# Minibinder design against rubrerythrin

The target was rubrerythrin from Methanopyri, possibly a single domain of the protein. The site was a mostly helical surface, with a hydrophobic middle lying between an acidic patch and a largely basic end.

Target sequence: MDFEEYLEKWFKGETTEVGIYMAMAIVAREQGYPEVCDLLEQIAMDEARHAAAAALIAGKVENSLEGLIEKMEEMIEGEKNAYETRMDEADHHSDELDDEIITLLKATAYDEKHHRKMLKAALEKLKE

Starting binder, 86 residues: YKLKSEGQRRLVKAVFDEMFVGNKKRLADTLGSPEEANKVIAILWDQVKAEFPDASQDLKEQKLVLALAEFLDKLENALNGVSDND

Here is the predicted structure of the unmutated complex.
């Protein structure tokens, strides 16, 4: 395996582990172990920083103001697409899914729409 | 896809509970008043109960999280002069 292949595997592995550790933290809280929950959240943040290191080494975000702005514009469109897709999937599969799942898809879709608004506001500040 | 156990339902509910805390804070910050946020939430809760009278208590609370997210989106659009069509 060449290093570029390993670098992509490292990035994807770390991003997957962030989600898993956050899910484990939820389970720990539900089981009555809030100190274990806190530890798992701390580990999740370490994995997120590792994923960021791998992404930066891979050049996924250029180290410049212009590179940051370009990535923010890309993510603004990505958040819009995430919202639209998730709302469409919730409606398209509504007769196949428990209402709790449909509701979760829609609620998280609105988080994506909110992230888009946050990114647009931040981008305006960078362009002042 | 169907949730397979009451344990899975409790975990999904726990995610909604965390989202509610965050959305409530966001509403209070936007309105400049936790008291006003509580009034809006009470109105949304009455609407959820009217719209979903046969839903379980847990599901009604999950619907409230969605209703609050929708309300926040529209409120923020109105404050910035942006419509849902933009």
């Amino acid at each position: 395996m060449d290093f570029e292949e390993y670098l992509e595997k490292w990035f994807k592995g770390e991003t997957t582990e962030v989600g898993i550790y956050m899910a484990m933290a939820i389970v720990a809280r539900e089981q009555g172990y809030p100190e274990v929950c806190d530890l798992l959240e701390q580990i999740a943040m370490d994995e997120a920083r590792h994923a960021a290191a791998a992404a930066l080494i891979a050049g996924k975000v250029e180290n410049s103001l212009e590179g940051l702005i370009e990535k923010m514009e890309e993510m603004i469109e990505g958040e819009k697409n995430a919202y639209e897709t998730r709302m469409d999937e919730a409606d398209h599969h509504s007769d196949e899914l428990d209402d709790e799942i449909i509701t979760l898809l829609k609620a998280t879709a609105y988080d994506e729409k909110h992230h888009r608004k946050m990114l647009k506001a931040a981008l305006e500040k960078l362009k002042e | 896809y169907k949730l397979k156990s009451e344990g899975q339902r409790r975990l999904v509910k726990a995610v909604f509970d965390e989202m509610f805390v965050g959305n409530k804070k966001r509403l209070a910050d936007t309105l400049g008043s936790p008291e006003e946020a509580n009034k809006v939430i009470a109105i949304l809760w009455d609407q959820v109960k009217a719209e979903f009278p046969d839903a379980s208590q847990d599901l009604k609370e999950q619907k409230l999280v969605l209703a609050l997210a929708e309300f926040l989106d529209k409120l923020e659009n109105a404050l910035n002069g942006v419509s849902d069509n933009d």

The binder's N-terminal loop lay at the acidic patch, around target D98–E100. Its helix 1 ran past target V27, E30 and L104 to H114, and its helix 3 ran from D99 past Y110 to K117.

Every structure and binding effect described here is a computational prediction, not a measurement. A script chose the mutations, and each design was built on and compared with the incumbent, the best design up to that point. Mutations always refer to the binder.

## The acidic patch and the middle of the site

For G22R/K39E/Q62M, predicted binding moved in neither direction. Binder R22 formed a salt bridge with target D111, which glycine could not do, and M62 settled against target E100, which glutamine had only grazed. Position 39 stayed out of the interface, and binder E18 lost its bridge to target R29. The gains and the loss may have cancelled, and the starting design remained the incumbent.

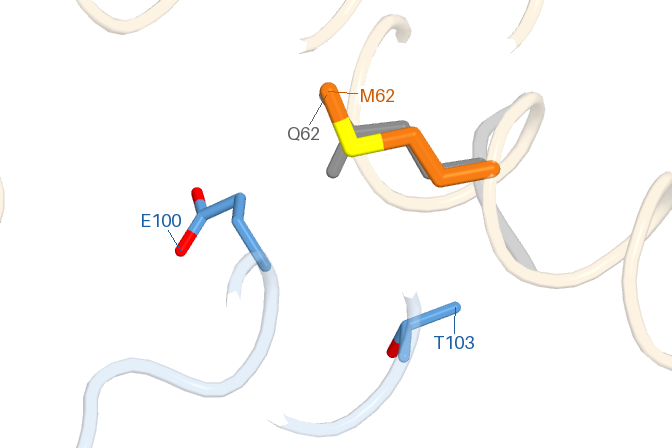
Q62M beside target E100 and T103, with the old side chain gray, the new one orange and target residues blue. These views use one predicted model apiece and draw its polar contacts as dashes; the text follows the consensus of the predictions, so the two can differ.

The predicted verdict on L59D/K63M/E76P was strongly unfavorable. No reliable pose emerged, so only the old contacts offered clues. Binder L59 had rested on target D99 and E100, where aspartate would face like charges. K63 had paired with target D99 and hydrogen-bonded to T103, while E76 had paired with target K117. Methionine and proline cannot form those salt bridges, and proline may also have distorted helix 3.

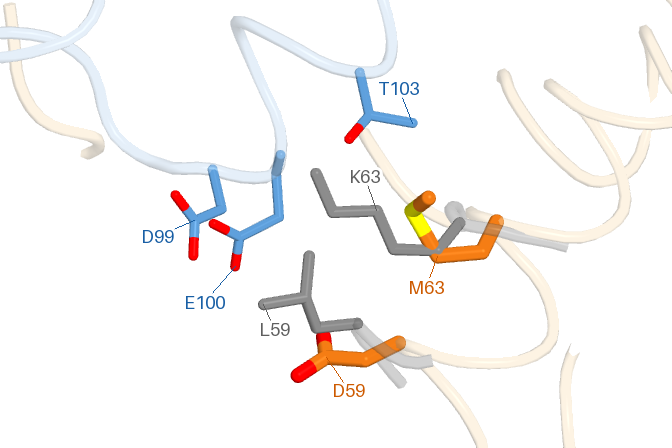
L59D and K63M with target D99, E100 and T103.

Against the target, K2M/R9D/E76D was predicted to perform worse than the incumbent. Binder M2 still touched target D98 but had no charge to pair with it. Reversing the charge at position 9 removed bridges to target D98 and E100, and the shorter D76 hardly reached target K117. A new bridge from binder D86 to target R116 apparently did not compensate.

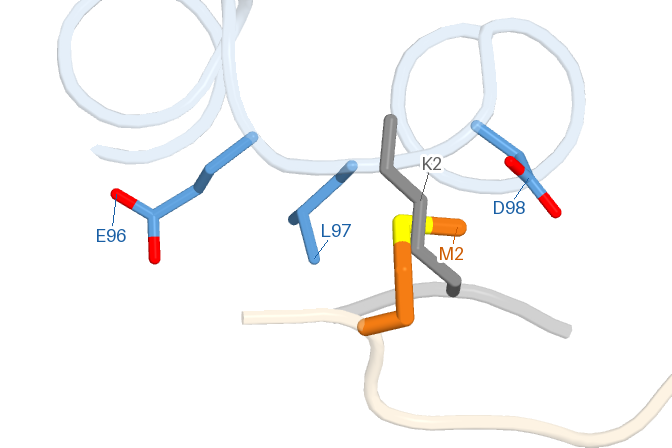
K2M with target E96, L97 and D98.

In the G22R/N23L/Q62M variant, the modelled bond with the target was stronger, and it became the incumbent. Binder R22 again paired with target D111, and M62 lay against E100. Binder R10 gained a bridge to target E30, while E18 again lost its bridge to R29. This design differed from G22R/K39E/Q62M only in having L23 and retaining K39. Neither residue made a lasting target contact, so any benefit was probably indirect, perhaps from leucine favoring a helix more than asparagine does.

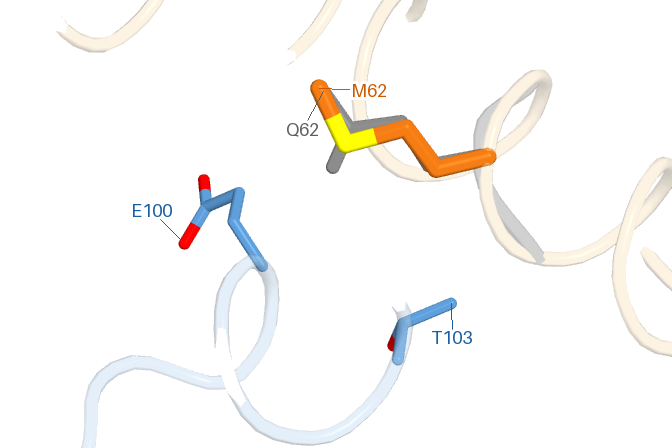
Q62M with target E100 and T103.

## The binder's N-terminal loop and the basic end

Y1Q/D73M/D86Q was expected to leave the binder holding the target far less tightly. Binder Y1 had lain against target I101 and made backbone hydrogen bonds with E96 and D98, whereas Q1 only brushed L97. Binder D73 had touched target Y110 and bridged K113 and K117, but methionine kept only a nonpolar contact with K113. Position 86 lost a marginal contact with target R116. Loosening both ends of the interface together probably explained the drop.

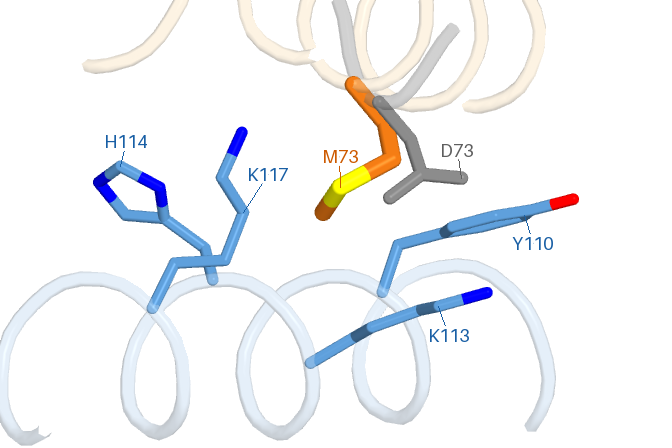
D73M with target Y110, K113, H114 and K117.

Calculations for L3Y/R10K/K63T gave weaker binding. Binder L3 had touched target I101 and hydrogen-bonded through its backbone to D98, and tyrosine kept neither contact. K10 retained the positive charge but not the bridge to target E30. The short, neutral T63 lost the bridge to target D99 and the hydrogen bond to T103.

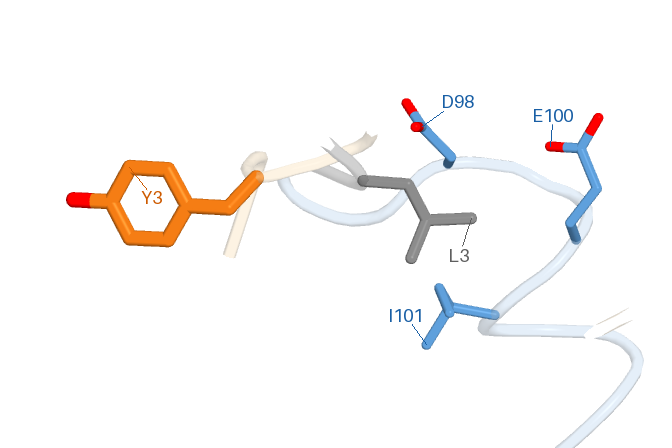
L3Y with target D98, E100 and I101.

With L3F/F16I/D73E, predicted binding went down. The contacts explained little of this. Binder F3 kept the backbone bond to target D98 and touched more of the acidic patch, and I16 still met target T103 and L104. E73 preserved the bridges to target K113 and K117. The visible losses were a backbone hydrogen bond between position 73 and K117, and binder K2's close fit against target D98.

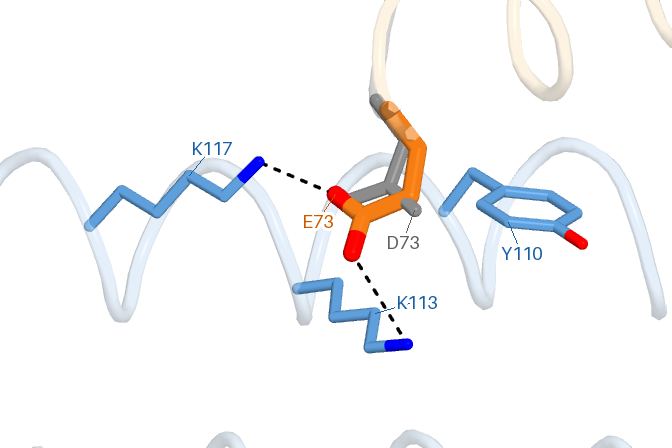
D73E with target Y110, K113 and K117.

## Helix 1 and the hydrophobic surface

The computed verdict on L11F/L59E/A69M was heavily unfavorable. Binder F11 kept target V27 and E30 but lost leucine's contact with I26. E59 placed a negative charge close to target E100, where leucine had fitted without repulsion. The larger M69 reached target A107 as well as Y110. The charge clash was the most obvious liability, although no variant isolated it.

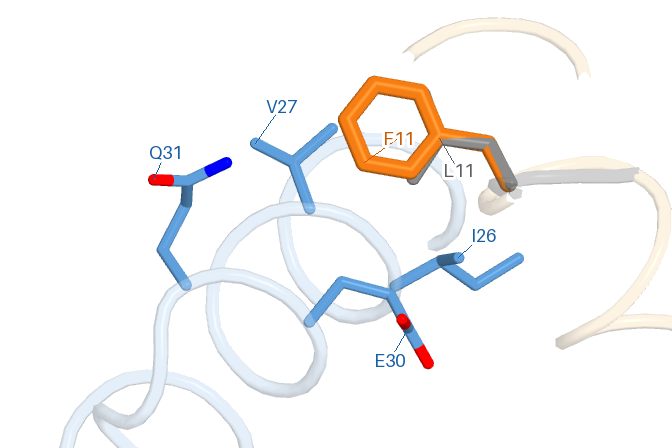
L11F with target I26, V27, E30 and Q31.

The V15Y/F16V/D84W form was predicted to perform on a par with the incumbent, and was not carried forward. Binder Y15 lay against target I26 and L104, which valine had only skimmed, while V16 gave up most of phenylalanine's contact with T103 and L104. Added bulk at one position may have made up for its loss next door. Binder W84 traded a bridge to target K113 for contact with A122.

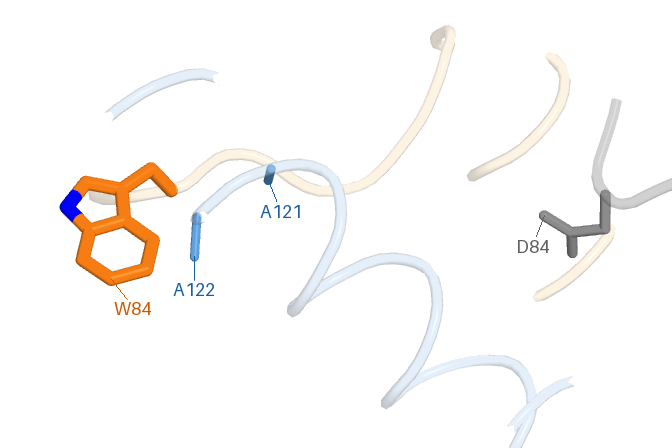
D84W with target A121 and A122, the old binder laid onto the new pose.

The L11F/V12T/D84K variant bound more weakly in the model. Binder F11 again lost target I26, although T12 gained contact with L104. K84 lost the bridge to target K113, as expected for a like charge, and binder R9 lost its bridge to target E100. The previous design had done without the K113 bridge at no net cost, which cast some suspicion on F11.

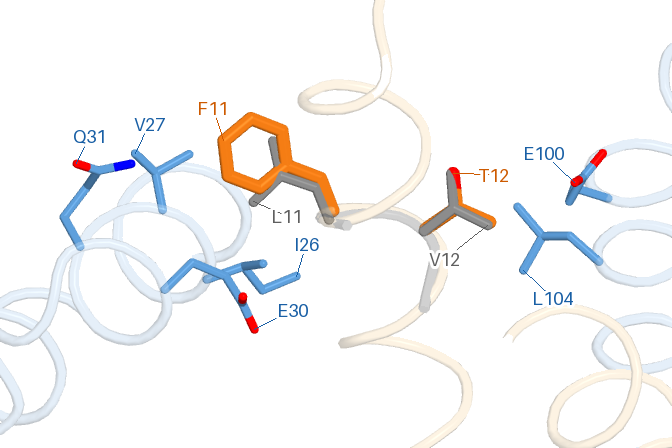
L11F and V12T with target I26, V27, E30, Q31, E100 and L104.

## Helix 3 and positions outside the interface

R9L/L66F/N77I was predicted to leave binding much looser. No dependable pose was found. Leucine could not replace binder R9's bridges to target D98 and E100, nor isoleucine the hydrogen bond from N77 to target K117. Binder L66 had sat among target T103, K106 and Y110, where a rigid ring may have fitted poorly.

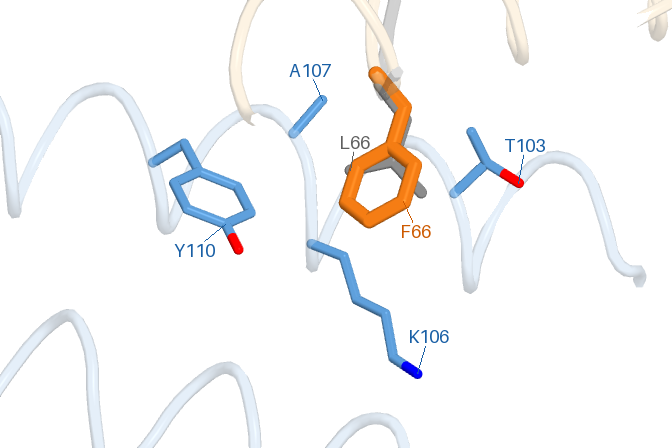
L66F with target T103, K106, A107 and Y110.

Computed binding for S33D/A42D/A69S was essentially unaltered, and the incumbent stayed. Binder positions 33 and 42 were clear of the target before and after. S69 lay against target Y110 as alanine had, suggesting that a small polar side chain was tolerated there.

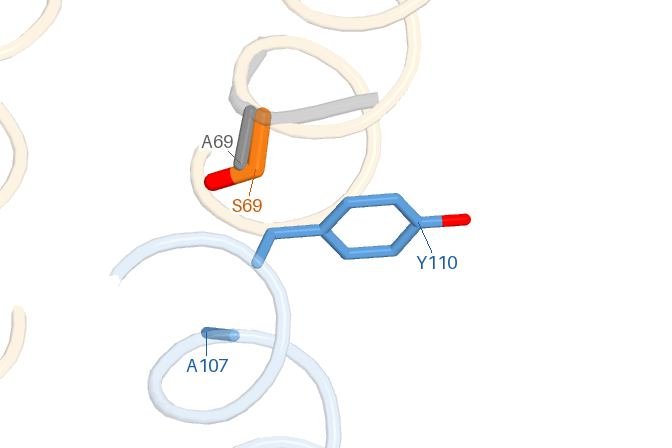
A69S with target A107 and Y110.

With E18P/K39E/A78K, predicted binding went up, and this design became the incumbent. None of the mutated positions held a target contact before or after, so the contacts did not directly explain the gain. Elsewhere, binder L3 settled against target D98 and E100, and R9 against E100. R9 lost its bridge to target D98, and Y1 its contact with I101. A small change in the binder's shape or seating may have been responsible, but no single mutation could be credited.

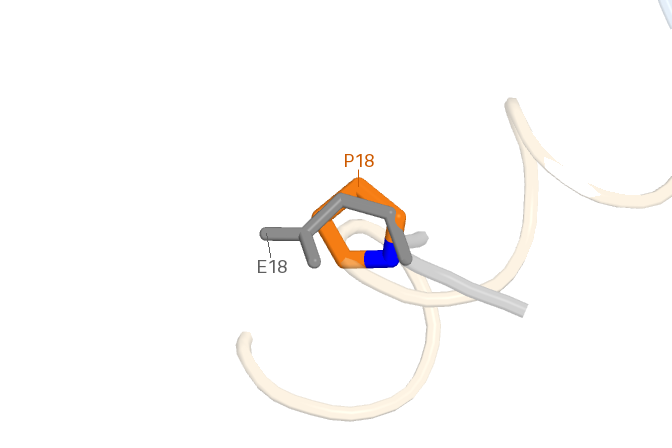
E18P, with no target residue close enough to be drawn.

## The central contacts and their polar rim

For F16M/D84Y/D86N, the predicted verdict was sharply unfavorable. Binder F16 had covered target T103, L104 and A107, whereas methionine reached only L104. Y84 lost an already faint contact with target K113. In this incumbent, binder D86 bridged target K120 and made a backbone hydrogen bond to R116, and neutral N86 did neither. Both the thinner central contact and the released tail probably mattered.

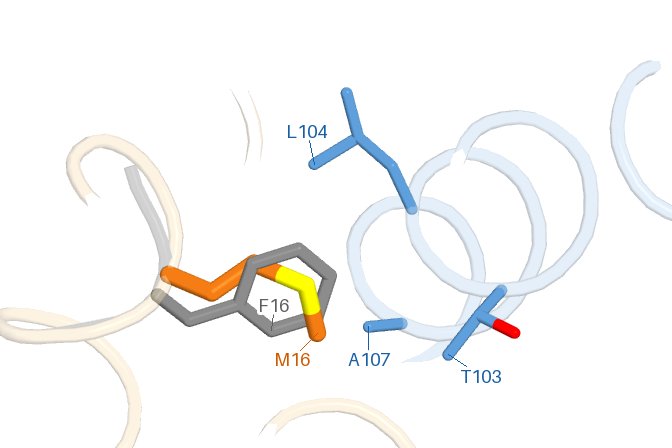
F16M with target T103, L104 and A107.

The R9M/L11F/R26K form performed far worse than the incumbent in the prediction. Binder M9 still lay against target E100, but F11 lost V27 and only grazed I26 and E30. K26 stayed against target H114 without arginine's hydrogen bond, suggesting that positive charge alone did not replace the guanidinium group.

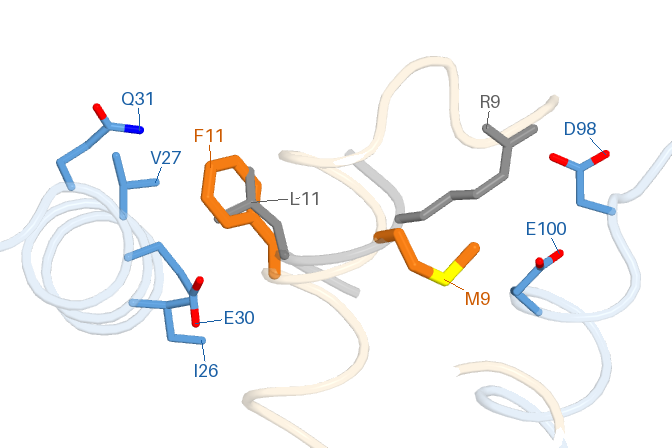
L11F and R9M with target I26, V27, E30, Q31, D98 and E100.

In the Y1K/F16V/L66S variant, the computed bond with the target was weaker. Binder K1 lost the backbone hydrogen bonds to target E96 and D98. V16 touched only target L104, this time with no Y15 alongside. S66 was apparently too small to fill leucine's place among target T103, K106 and Y110.

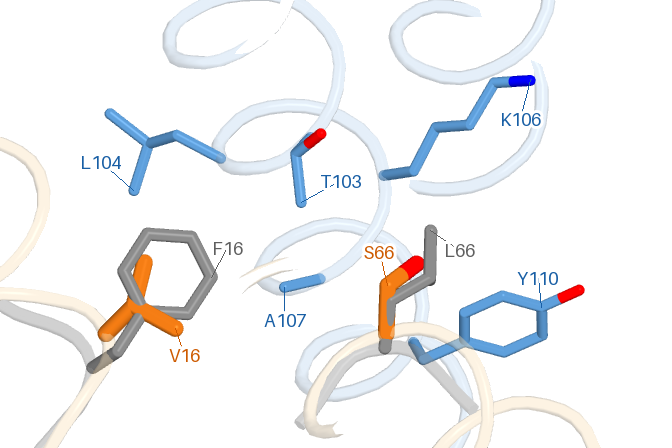
L66S and F16V with target T103, L104, K106, A107 and Y110.

K63Y/E76A/N77Q was expected to loosen the binder's hold. Binder Y63 hydrogen-bonded to target D99, but lysine's salt bridge and its bond to T103 were gone. Target K117 lost its bridge from binder E76, its hydrogen bond from N77 and its backbone bond with D73. Even the conservative change to glutamine did not preserve N77's contact.

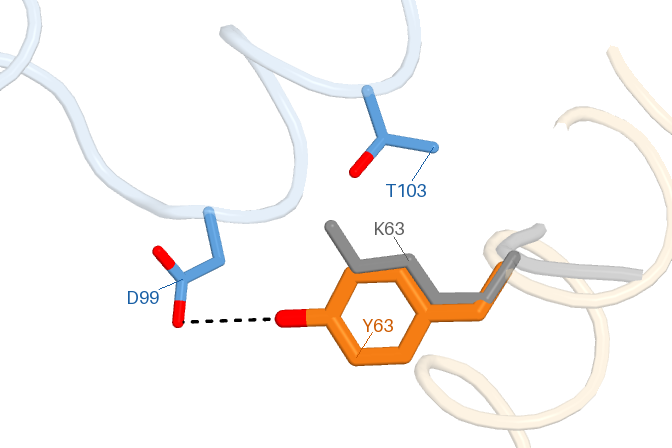
K63Y with target D99 and T103.

Calculations for A14I/R26N/N77G gave much weaker binding. Binder I14 gained contact with target I26 and E30, but the short N26 scarcely reached H114. G77 lost the hydrogen bond to target K117 and may also have destabilized helix 3. The losses at the basic end seemed to outweigh the added hydrophobic contact.

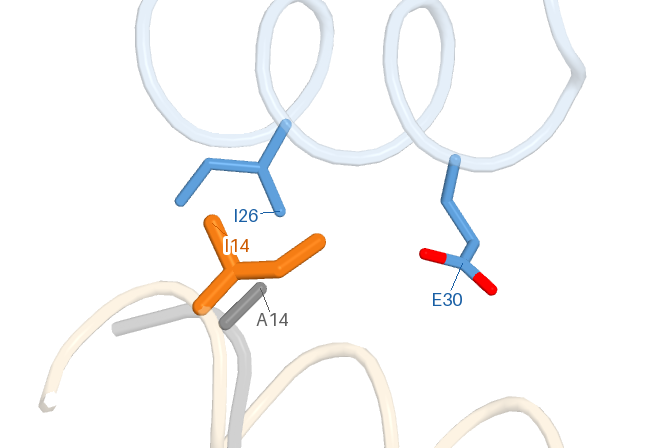
A14I with target I26 and E30.

With L11E/R26I/D84E, predicted binding fell steeply. Binder E11 lost target V27 and brought a carboxylate up to hydrophobic I26 and acidic E30. I26 of the binder touched target H114 but could not hydrogen-bond to it with its side chain, and E84 made no lasting contact. Every replacement of binder R26 had lost that bond and fared much worse, though always alongside other mutations.

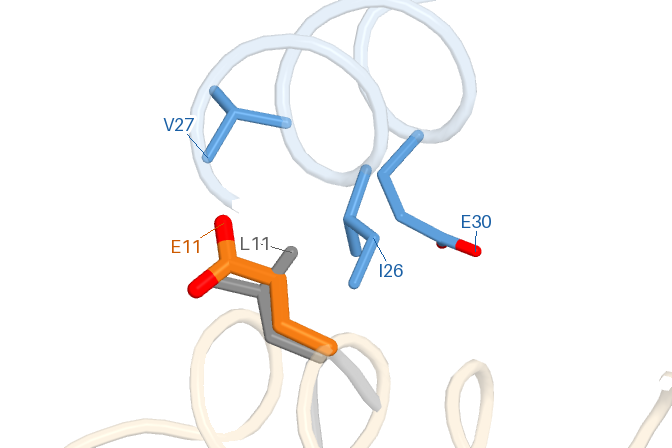
L11E with target I26, V27 and E30.

## What the target wants from a binder

The best design combined G22R/N23L/Q62M with E18P/K39E/A78K. It was predicted to bind far better than the starting design, with a confidently modelled interface.

Final sequence: YKLKSEGQRRLVKAVFDPMFVRLKKRLADTLGSPEEANEVIAILWDQVKAEFPDASQDLKEMKLVLALAEFLDKLENKLNGVSDND

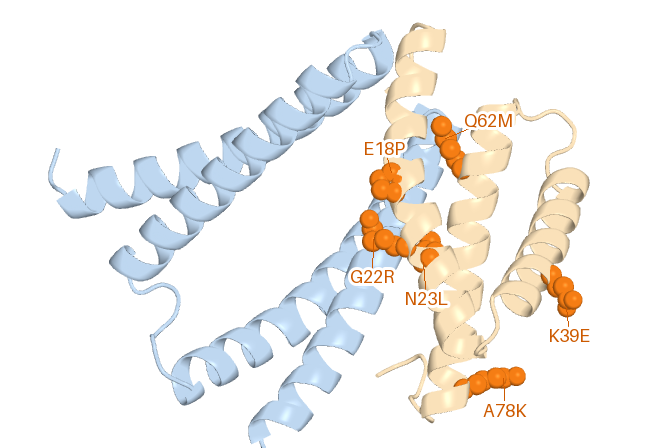
The final complex, with the target pale blue, the binder pale orange and side chains that differ from the start shown as orange spheres.

Because mutations always came in groups, the preferences at individual positions were inferences. In the middle, the predictions favored hydrophobic side chains of the right size: binder L11 against target V27, F16 over target T103, L104 and A107, and L66 beside target Y110. Shrinking F16 came without a net loss only in the design that also enlarged position 15. Alanine or serine sufficed at binder position 69.

At the acidic patch, the predictions favored keeping binder Y1 and L3, whose backbones bonded to the target around D98. They also favored positive side chains at binder positions 2, 9 and 63, and uncharged L59 and M62 against target E100. Binder R10 and R22 supplied partners for target E30 and D111.

At the basic end, the favored arrangement was binder R26 hydrogen-bonded to target H114, D73 paired with target K113 and K117, and E76 and N77 also holding K117. Binder D86 reached target R116 and K120.

The predictions argued against acidic residues at binder positions 9 and 59, phenylalanine or glutamate at 11, and replacing R26 or K63. Similar chemistry was no guarantee, since designs containing R26K, D73E, E76D or N77Q all lost predicted affinity. Positions outside the interface were worth varying, as both improvements included mutations that held no target contact.